# Side-chain edits in a nanobody against a helix-turn-helix transcriptional regulator

Target sequence: MVNIRKLKAKLVEKDISIIELANVLGIDKSTVYRKLNKSGENFTVKDVEKISKALSLTYDDINDIFFTNVVA

Starting nanobody: QVQLVETGGGLVQPGGSLRLSCTASGYSGKVLLMNWVRQAPGKGLEWLSGILVLLDMIYYVDSVKGRFTISRDNAKNTLYLQMNSLQPDDTAVYFCARVEALGETLNLRQYWGQGTQVTVSS

Computed backbone of the complex, before any changes:
Amino acid sequence: MVNIRKLKAKLVEKDISIIELANVLGIDKSTVYRKLNKSGENFTVKDVEKISKALSLTYDDINDIFFTNVVA
Amino acid sequence: QVQLVETGGGLVQPGGSLRLSCTASGYSGKVLLMNWVRQAPGKGLEWLSGILVLLDMIYYVDSVKGRFTISRDNAKNTLYLQMNSLQPDDTAVYFCARVEALGETLNLRQYWGQGTQVTVSS
Repeated sequence: MVNIRKLKAKLVEKDISIIELANVLGIDKSTVYRKLNKSGENFTVKDVEKISKALSLTYDDINDIFFTNVVA
Repeated sequence: QVQLVETGGGLVQPGGSLRLSCTASGYSGKVLLMNWVRQAPGKGLEWLSGILVLLDMIYYVDSVKGRFTISRDNAKNTLYLQMNSLQPDDTAVYFCARVEALGETLNLRQYWGQGTQVTVSS
């Protein structure tokens, strides 16, 4: 489960538009909206890697956004 | 299931060096993140360094930058932490941990080793 609120905040902070995010992910804009609106259930592992690099996320950012429901 | 085993801990004098190893065995999903974490006596867990595997991006907490180096050997399924310029406040149990995906989506599992003791004392 992705913390969509924190992801959106990071996009604003880095001045990354939805169109730019679509380009980073290699998908169309409507698919980006679906991913952002469904609590992030449809984000893939590849999406996480692409976003992390494109937004220059710190380790804390990655944990807070993408790894909130890790099962040990 | 993945099993992680740390080795390389021990007693070392201030200013000394140690190299920790973490070898993974068993069935593995898609590895996303490989980490070193420590726990000093009476303290909570402190994240030190990690590798975001697909992009080979490496991260360090500021307190260990320049002294510690994370690396890996995929052929041996082993994660390393080279620790230089060790000081008494580096004394802790050191754990490796990793995050794996069970499939293509973010169905994540975290695995921990049992830890290895590092003691820095004169």

The site on this helix-turn-helix regulator combines a hydrophobic helical surface (Val45, Val48, Tyr59, Ile62), charged Glu49 and Lys53, and two loop segments, Glu41 to Thr44 and Phe67 to Ala72.

Initially, the binder's CDR1 contacts target Val45, Tyr59 and Phe67, CDR2 reaches the charged pair, and CDR3 spans both loops. Numbering is sequential along each chain, not by an antibody scheme, and both chains start out with a Tyr59. Every structure and binding outcome here is computed, not measured.

Each round edits the parent sequence, meaning the best binder so far.

## Round 1: Leu33Met

Leu33Met in CDR1 is predicted to be harmless, with no gain, so the parent sequence stays. Methionine lies against target Tyr59 and Phe67 just as leucine does, suggesting that either nonpolar chain suits these rings.

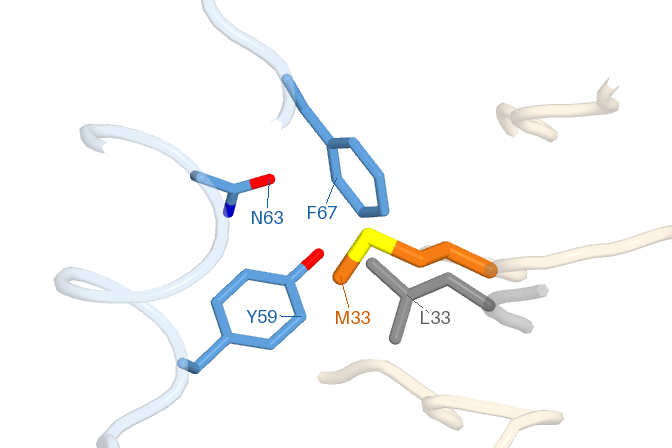
Leu33Met near target Tyr59 and Phe67, with the old side chain gray, the new one orange and target residues blue. In every panel, a dashed line is a polar contact in that particular model; the text counts only contacts that most of the models share.

## Round 2: Leu32Asp/Leu108Asn/Arg109Lys

With Leu32Asp/Leu108Asn/Arg109Lys, predicted binding is greatly reduced, and the edits are dropped. In the parent sequence, Leu32 (CDR1) covers target Val45 and Phe67, Leu108 (CDR3) covers Phe67 and Val70, and Arg109 touches Val71. The variant has no reliable model, but burying polar groups against these hydrophobic residues is plausibly costly.

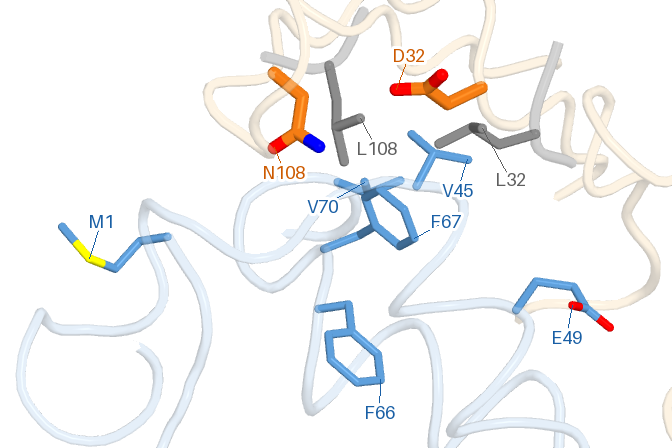
Leu108Asn and Leu32Asp with target Val45, Phe67 and Val70.

## Round 3: Arg109Tyr

Arg109Tyr in CDR3 leaves predicted binding essentially unchanged and is not kept. Tyrosine retains arginine's contact with target Val71, while binder Gln110 loses its packing against Val70. The positive charge appears dispensable.

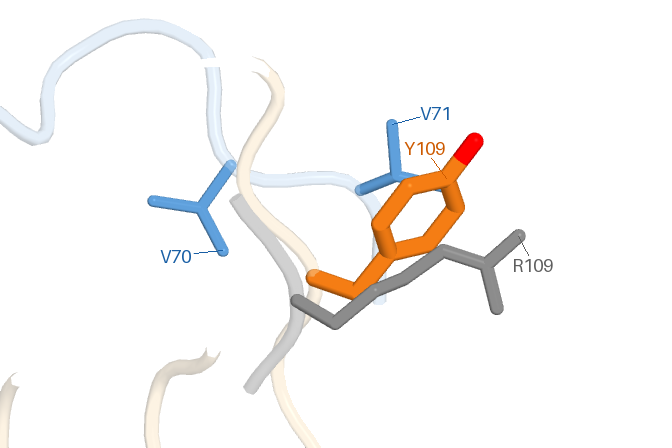
Arg109Tyr beside target Val70 and Val71.

## Round 4: Leu32Tyr/Arg109Ile

Leu32Tyr/Arg109Ile underperforms in silico, so the parent sequence stands. The new contacts are uncertain. Tyrosine may be too bulky for leucine's place against target Val45 and Phe67, though isoleucine could also disturb CDR3 near target Val71.

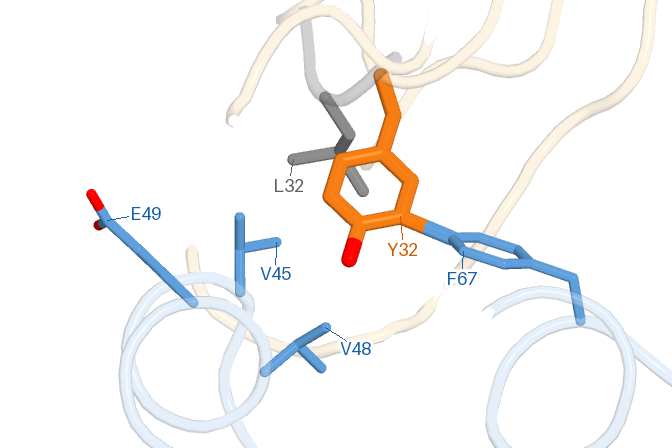
Leu32Tyr with target Val45, Val48 and Phe67.

## Round 5: Leu54Ile/Leu55Phe/Thr105Arg

Predicted binding is about the same with Leu54Ile/Leu55Phe/Thr105Arg, which is not carried forward. In CDR2, residue 54 shifts from target Val45 to Glu49, while residue 55 keeps Glu49 and trades Lys53 for Ser52 and Ile62.

In CDR3, Thr105 only grazes the target, whereas Arg105 hydrogen-bonds to Asn42 and the Glu41 backbone. Binder Leu52 and Met57 gain packing, but Trp47 loses its hydrogen bond to target Tyr59. Gains and losses may cancel.

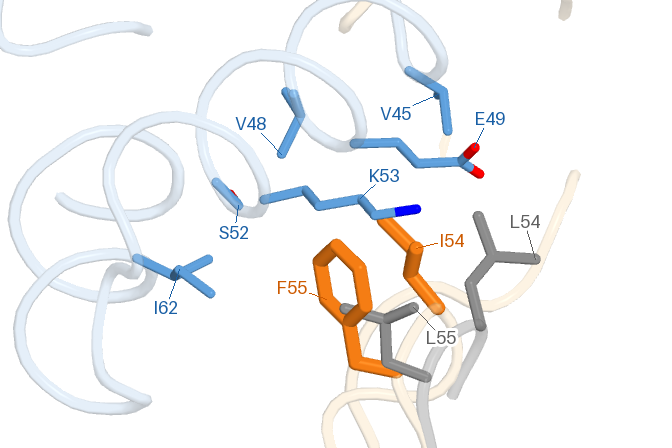
Leu55Phe and Leu54Ile near target Glu49, Ser52 and Ile62, with the old binder laid onto the new pose.

## Round 6: Leu55Tyr/Gly103Met

Leu55Tyr/Gly103Met is predicted to diminish binding and is set aside. Binder Leu55 rests on target Glu49 and Lys53, while Gly103 in CDR3 has no stable partner. The variant cannot be placed confidently, so an awkward tyrosine hydroxyl and lost glycine flexibility are both only possibilities.

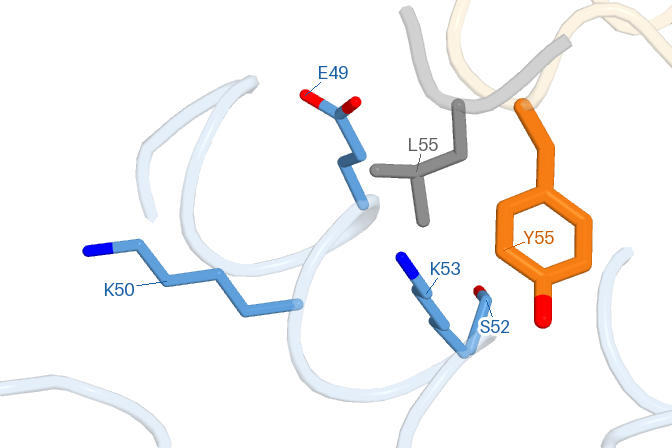
Leu55Tyr beside target Glu49 and Lys53.

## Round 7: Leu55Val/Thr105Phe

Leu55Val/Thr105Phe is predicted to boost binding and becomes the parent sequence. Phe105 lies against target Asn42 and Thr44, on a loop that threonine merely brushes. The shorter Val55 keeps target Lys53 but gives up Glu49.

Binder Leu52, Leu54 and Met57 gain contacts with target Ile62, Val48 and Tyr59, respectively, while binder Trp47 loses its hold on that tyrosine. Broader packing may explain the gain, but this round cannot separate the edits.

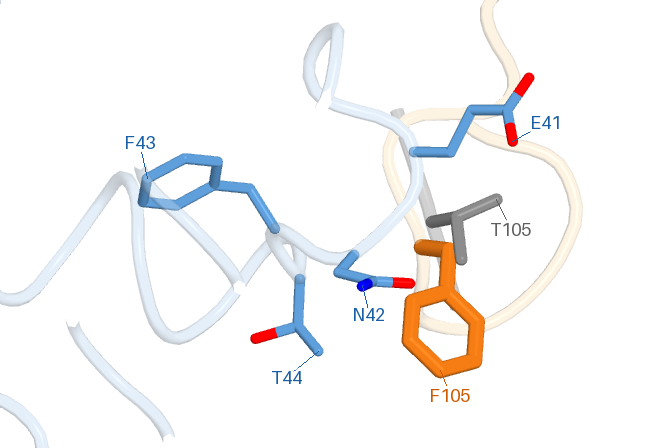
Thr105Phe with target Asn42 and Thr44.

## Round 8: Val99Leu

The Val99Leu variant is predicted to bind more tightly, and this CDR3 edit is kept. Valine reaches only target Val70, whereas leucine also reaches Phe67. The extra carbon probably fills space beside the ring without burying anything polar.

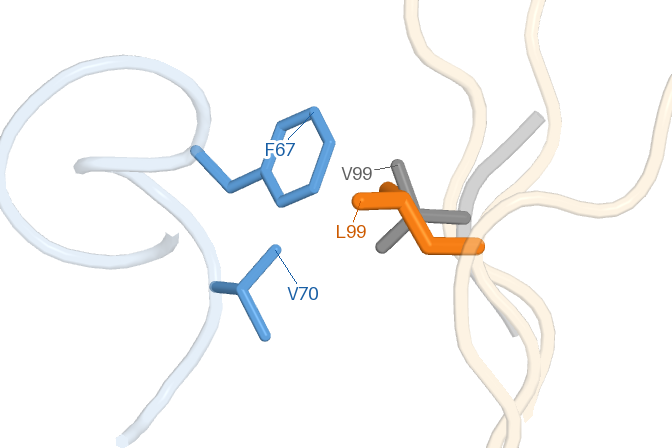
Val99Leu beside target Phe67 and Val70.

## Round 9: Val55Leu

Val55Leu makes no clear difference to predicted binding, so valine stays. Both side chains touch target Lys53. Because this reversal is neutral, Phe105 is the likelier source of the gain in round 7.

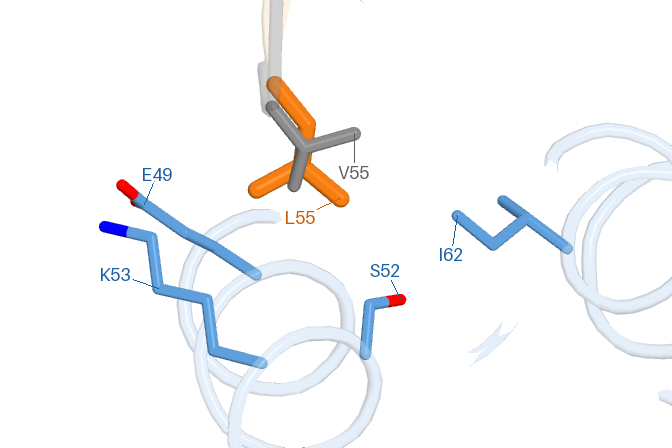
Val55Leu near target Glu49 and Lys53.

## Round 10: Val55Glu/Tyr59Met/Glu104Ser

Val55Glu/Tyr59Met/Glu104Ser is predicted to be very harmful and is discarded. In the parent sequence, Val55 meets target Lys53, CDR2 Tyr59 meets target Tyr59, and CDR3 Glu104 forms a backbone hydrogen bond with target Val45. No dependable pose emerges. Glu55 might be repelled by target Glu49, but any of the edits could contribute.

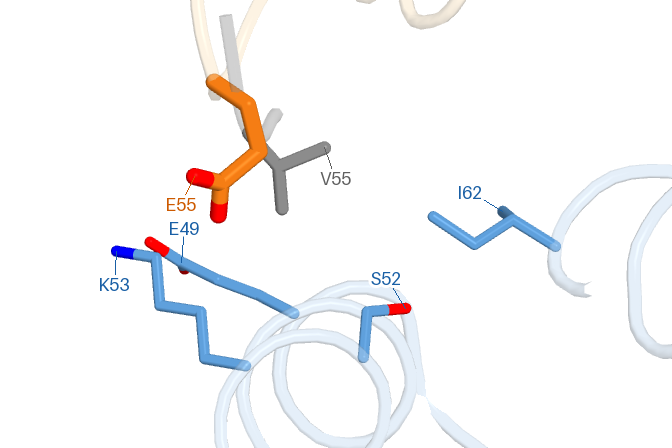
Val55Glu near target Glu49 and Lys53, with the variant laid onto the earlier design's pose.

## Round 11: Lys30Ile/Leu33Ile/Tyr59Val

Lys30Ile/Leu33Ile/Tyr59Val outperforms the parent sequence in silico and replaces it. In CDR1, Ile30 keeps lysine's contact with target Val45 without the charge, and Ile33 touches target Tyr59 and Phe67, where Leu33 by now reaches only the tyrosine. Binder Val59 still meets target Tyr59.

Binder Trp47, Leu54 and Trp112 also pick up target Tyr59, Glu49 and Val71, respectively. Compact branched side chains may let the surfaces settle together, though the credit belongs to the set.

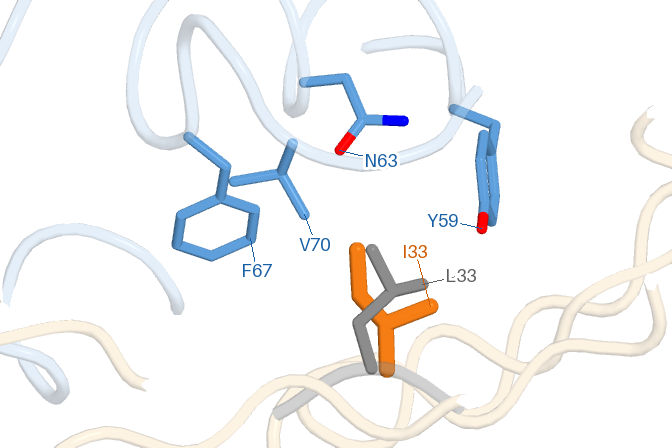
Leu33Ile with target Tyr59 and Phe67.

## Round 12: Glu104Phe/Leu106Phe/Gln110Phe

With Glu104Phe/Leu106Phe/Gln110Phe in CDR3, predicted binding falls sharply, and the parent sequence stays. Beforehand, Glu104 bonds to the backbone of target Val45, Leu106 sits against Val45 and Val48, and Gln110 skims Val70 and Val71. Three new rings may crowd the loop, although the variant's geometry is too uncertain to tell.

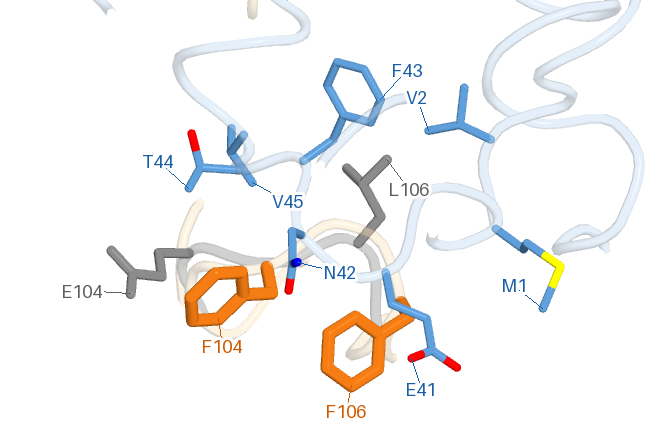
Leu106Phe and Glu104Phe near target Phe43, Thr44 and Val45.

## Round 13: Ala101Val

Ala101Val in CDR3 is predicted to diminish binding greatly and is dropped. Valine packs against target Val45, which alanine only brushes. However, binder Ile30 and Leu32 lose that same residue, and Ile33 loses target Tyr59. The added bulk seems to wedge CDR1 away, so a local gain costs packing elsewhere.

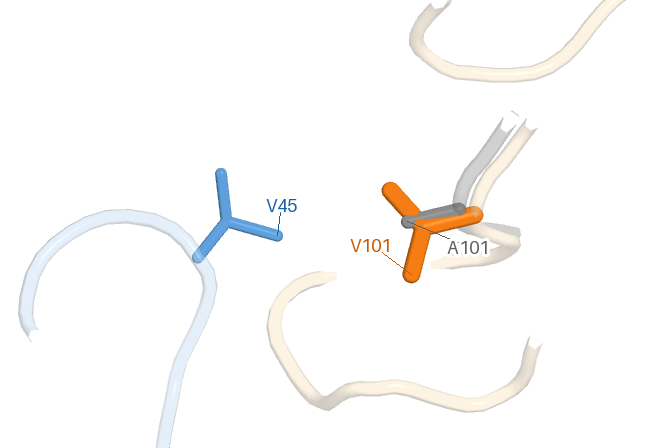
Ala101Val beside target Val45.

## Round 14: Leu52Val/Val55Ser/Glu104Gly

The Leu52Val/Val55Ser/Glu104Gly variant is predicted to bind far more weakly and is not kept. Its placement is unresolved. Shortening CDR2 Leu52 may sacrifice packing on target Tyr59 and Ile62, serine offers less nonpolar surface to target Lys53, and glycine could loosen the backbone that bonds to target Val45.

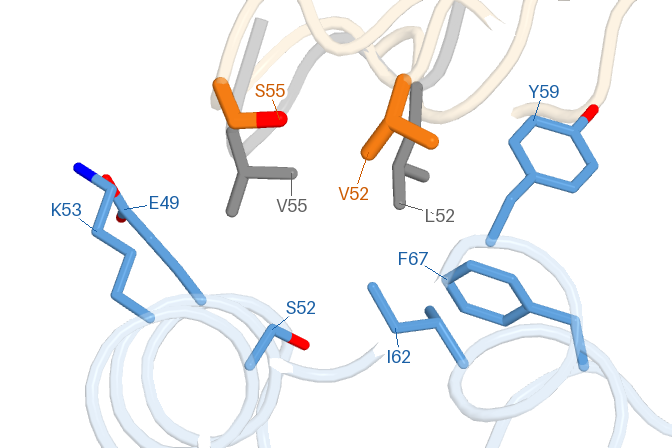
Leu52Val and Val55Ser near target Lys53, Tyr59 and Ile62, with the variant laid onto the earlier design's pose.

## Round 15: Leu108Phe

Leu108Phe is predicted to be harmful, so leucine stays. The ring keeps target Phe67 and adds Val70, and binder Leu106 gains target Phe43. Yet binder Ile33, Leu54 and Trp112 lose target Tyr59, Glu49 and Val71, respectively, suggesting that the larger residue unsettles the wider fit.

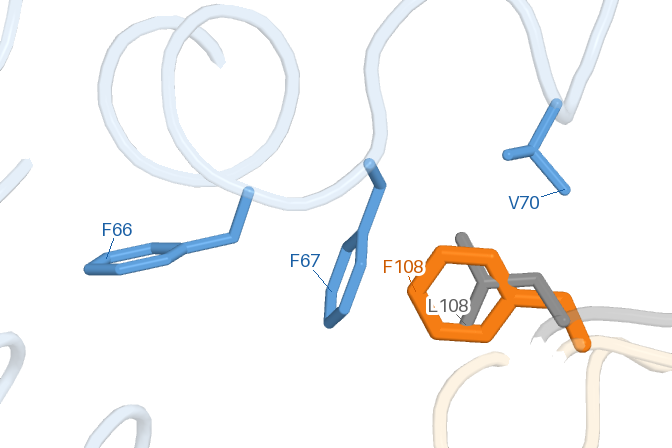
Leu108Phe with target Phe66, Phe67 and Val70.

## Round 16: Ile30Tyr/Val59Ile/Leu106Ile

Ile30Tyr/Val59Ile/Leu106Ile underperforms by a wide margin in silico and is discarded. In the parent sequence, Ile30 and Leu106 share target Val45, Leu106 also touches Val48, and Val59 meets target Tyr59. Altered size and branching may spoil that fit, but without a trustworthy pose the cause stays open.

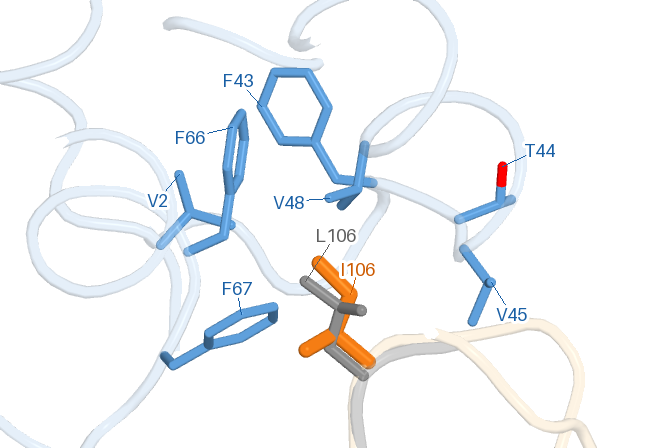
Leu106Ile near target Phe43, Val45 and Val48.

## What this target wants from a binder

Best design: QVQLVETGGGLVQPGGSLRLSCTASGYSGIVLIMNWVRQAPGKGLEWLSGILVLVDMIVYVDSVKGRFTISRDNAKNTLYLQMNSLQPDDTAVYFCARLEALGEFLNLRQYWGQGTQVTVSS

This is the round 11 design, carrying Lys30Ile/Leu33Ile/Leu55Val/Tyr59Val/Val99Leu/Thr105Phe. It is predicted to bind far more tightly than the start, with moderate confidence in the modelled interface.

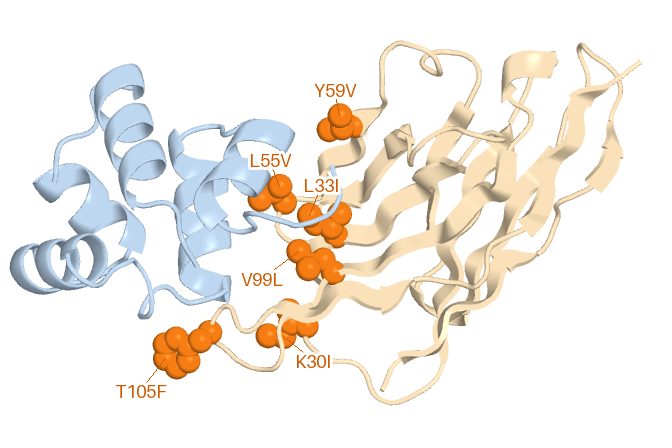
The final complex, with the target pale blue, the binder pale orange and side chains that differ from the start as orange spheres.

The predictions favor medium-sized aliphatic side chains over the hydrophobic surface. Binder Ile30, Leu32, Leu54 and Leu106 surround target Val45, while Leu32, Ile33, Leu99 and Leu108 cover target Phe67. Target Tyr59 takes a hydrogen bond from binder Asn35 and packing from Ile33, Trp47, Leu52, Met57 and Val59.

In CDR3, they favor leucine's reach at 99 and, by inference, an aromatic ring at 105 against target Asn42 and Thr44, next to Glu104's backbone bond to target Val45. Binder position 55 accepts valine or leucine, and 109 tolerates tyrosine.

They argue against extra bulk at binder positions 101 and 108, even when it adds a local contact. Polar replacements at 32, 55 and 108, and changes at 104 and 106, also look risky, though that evidence comes only from combined edits.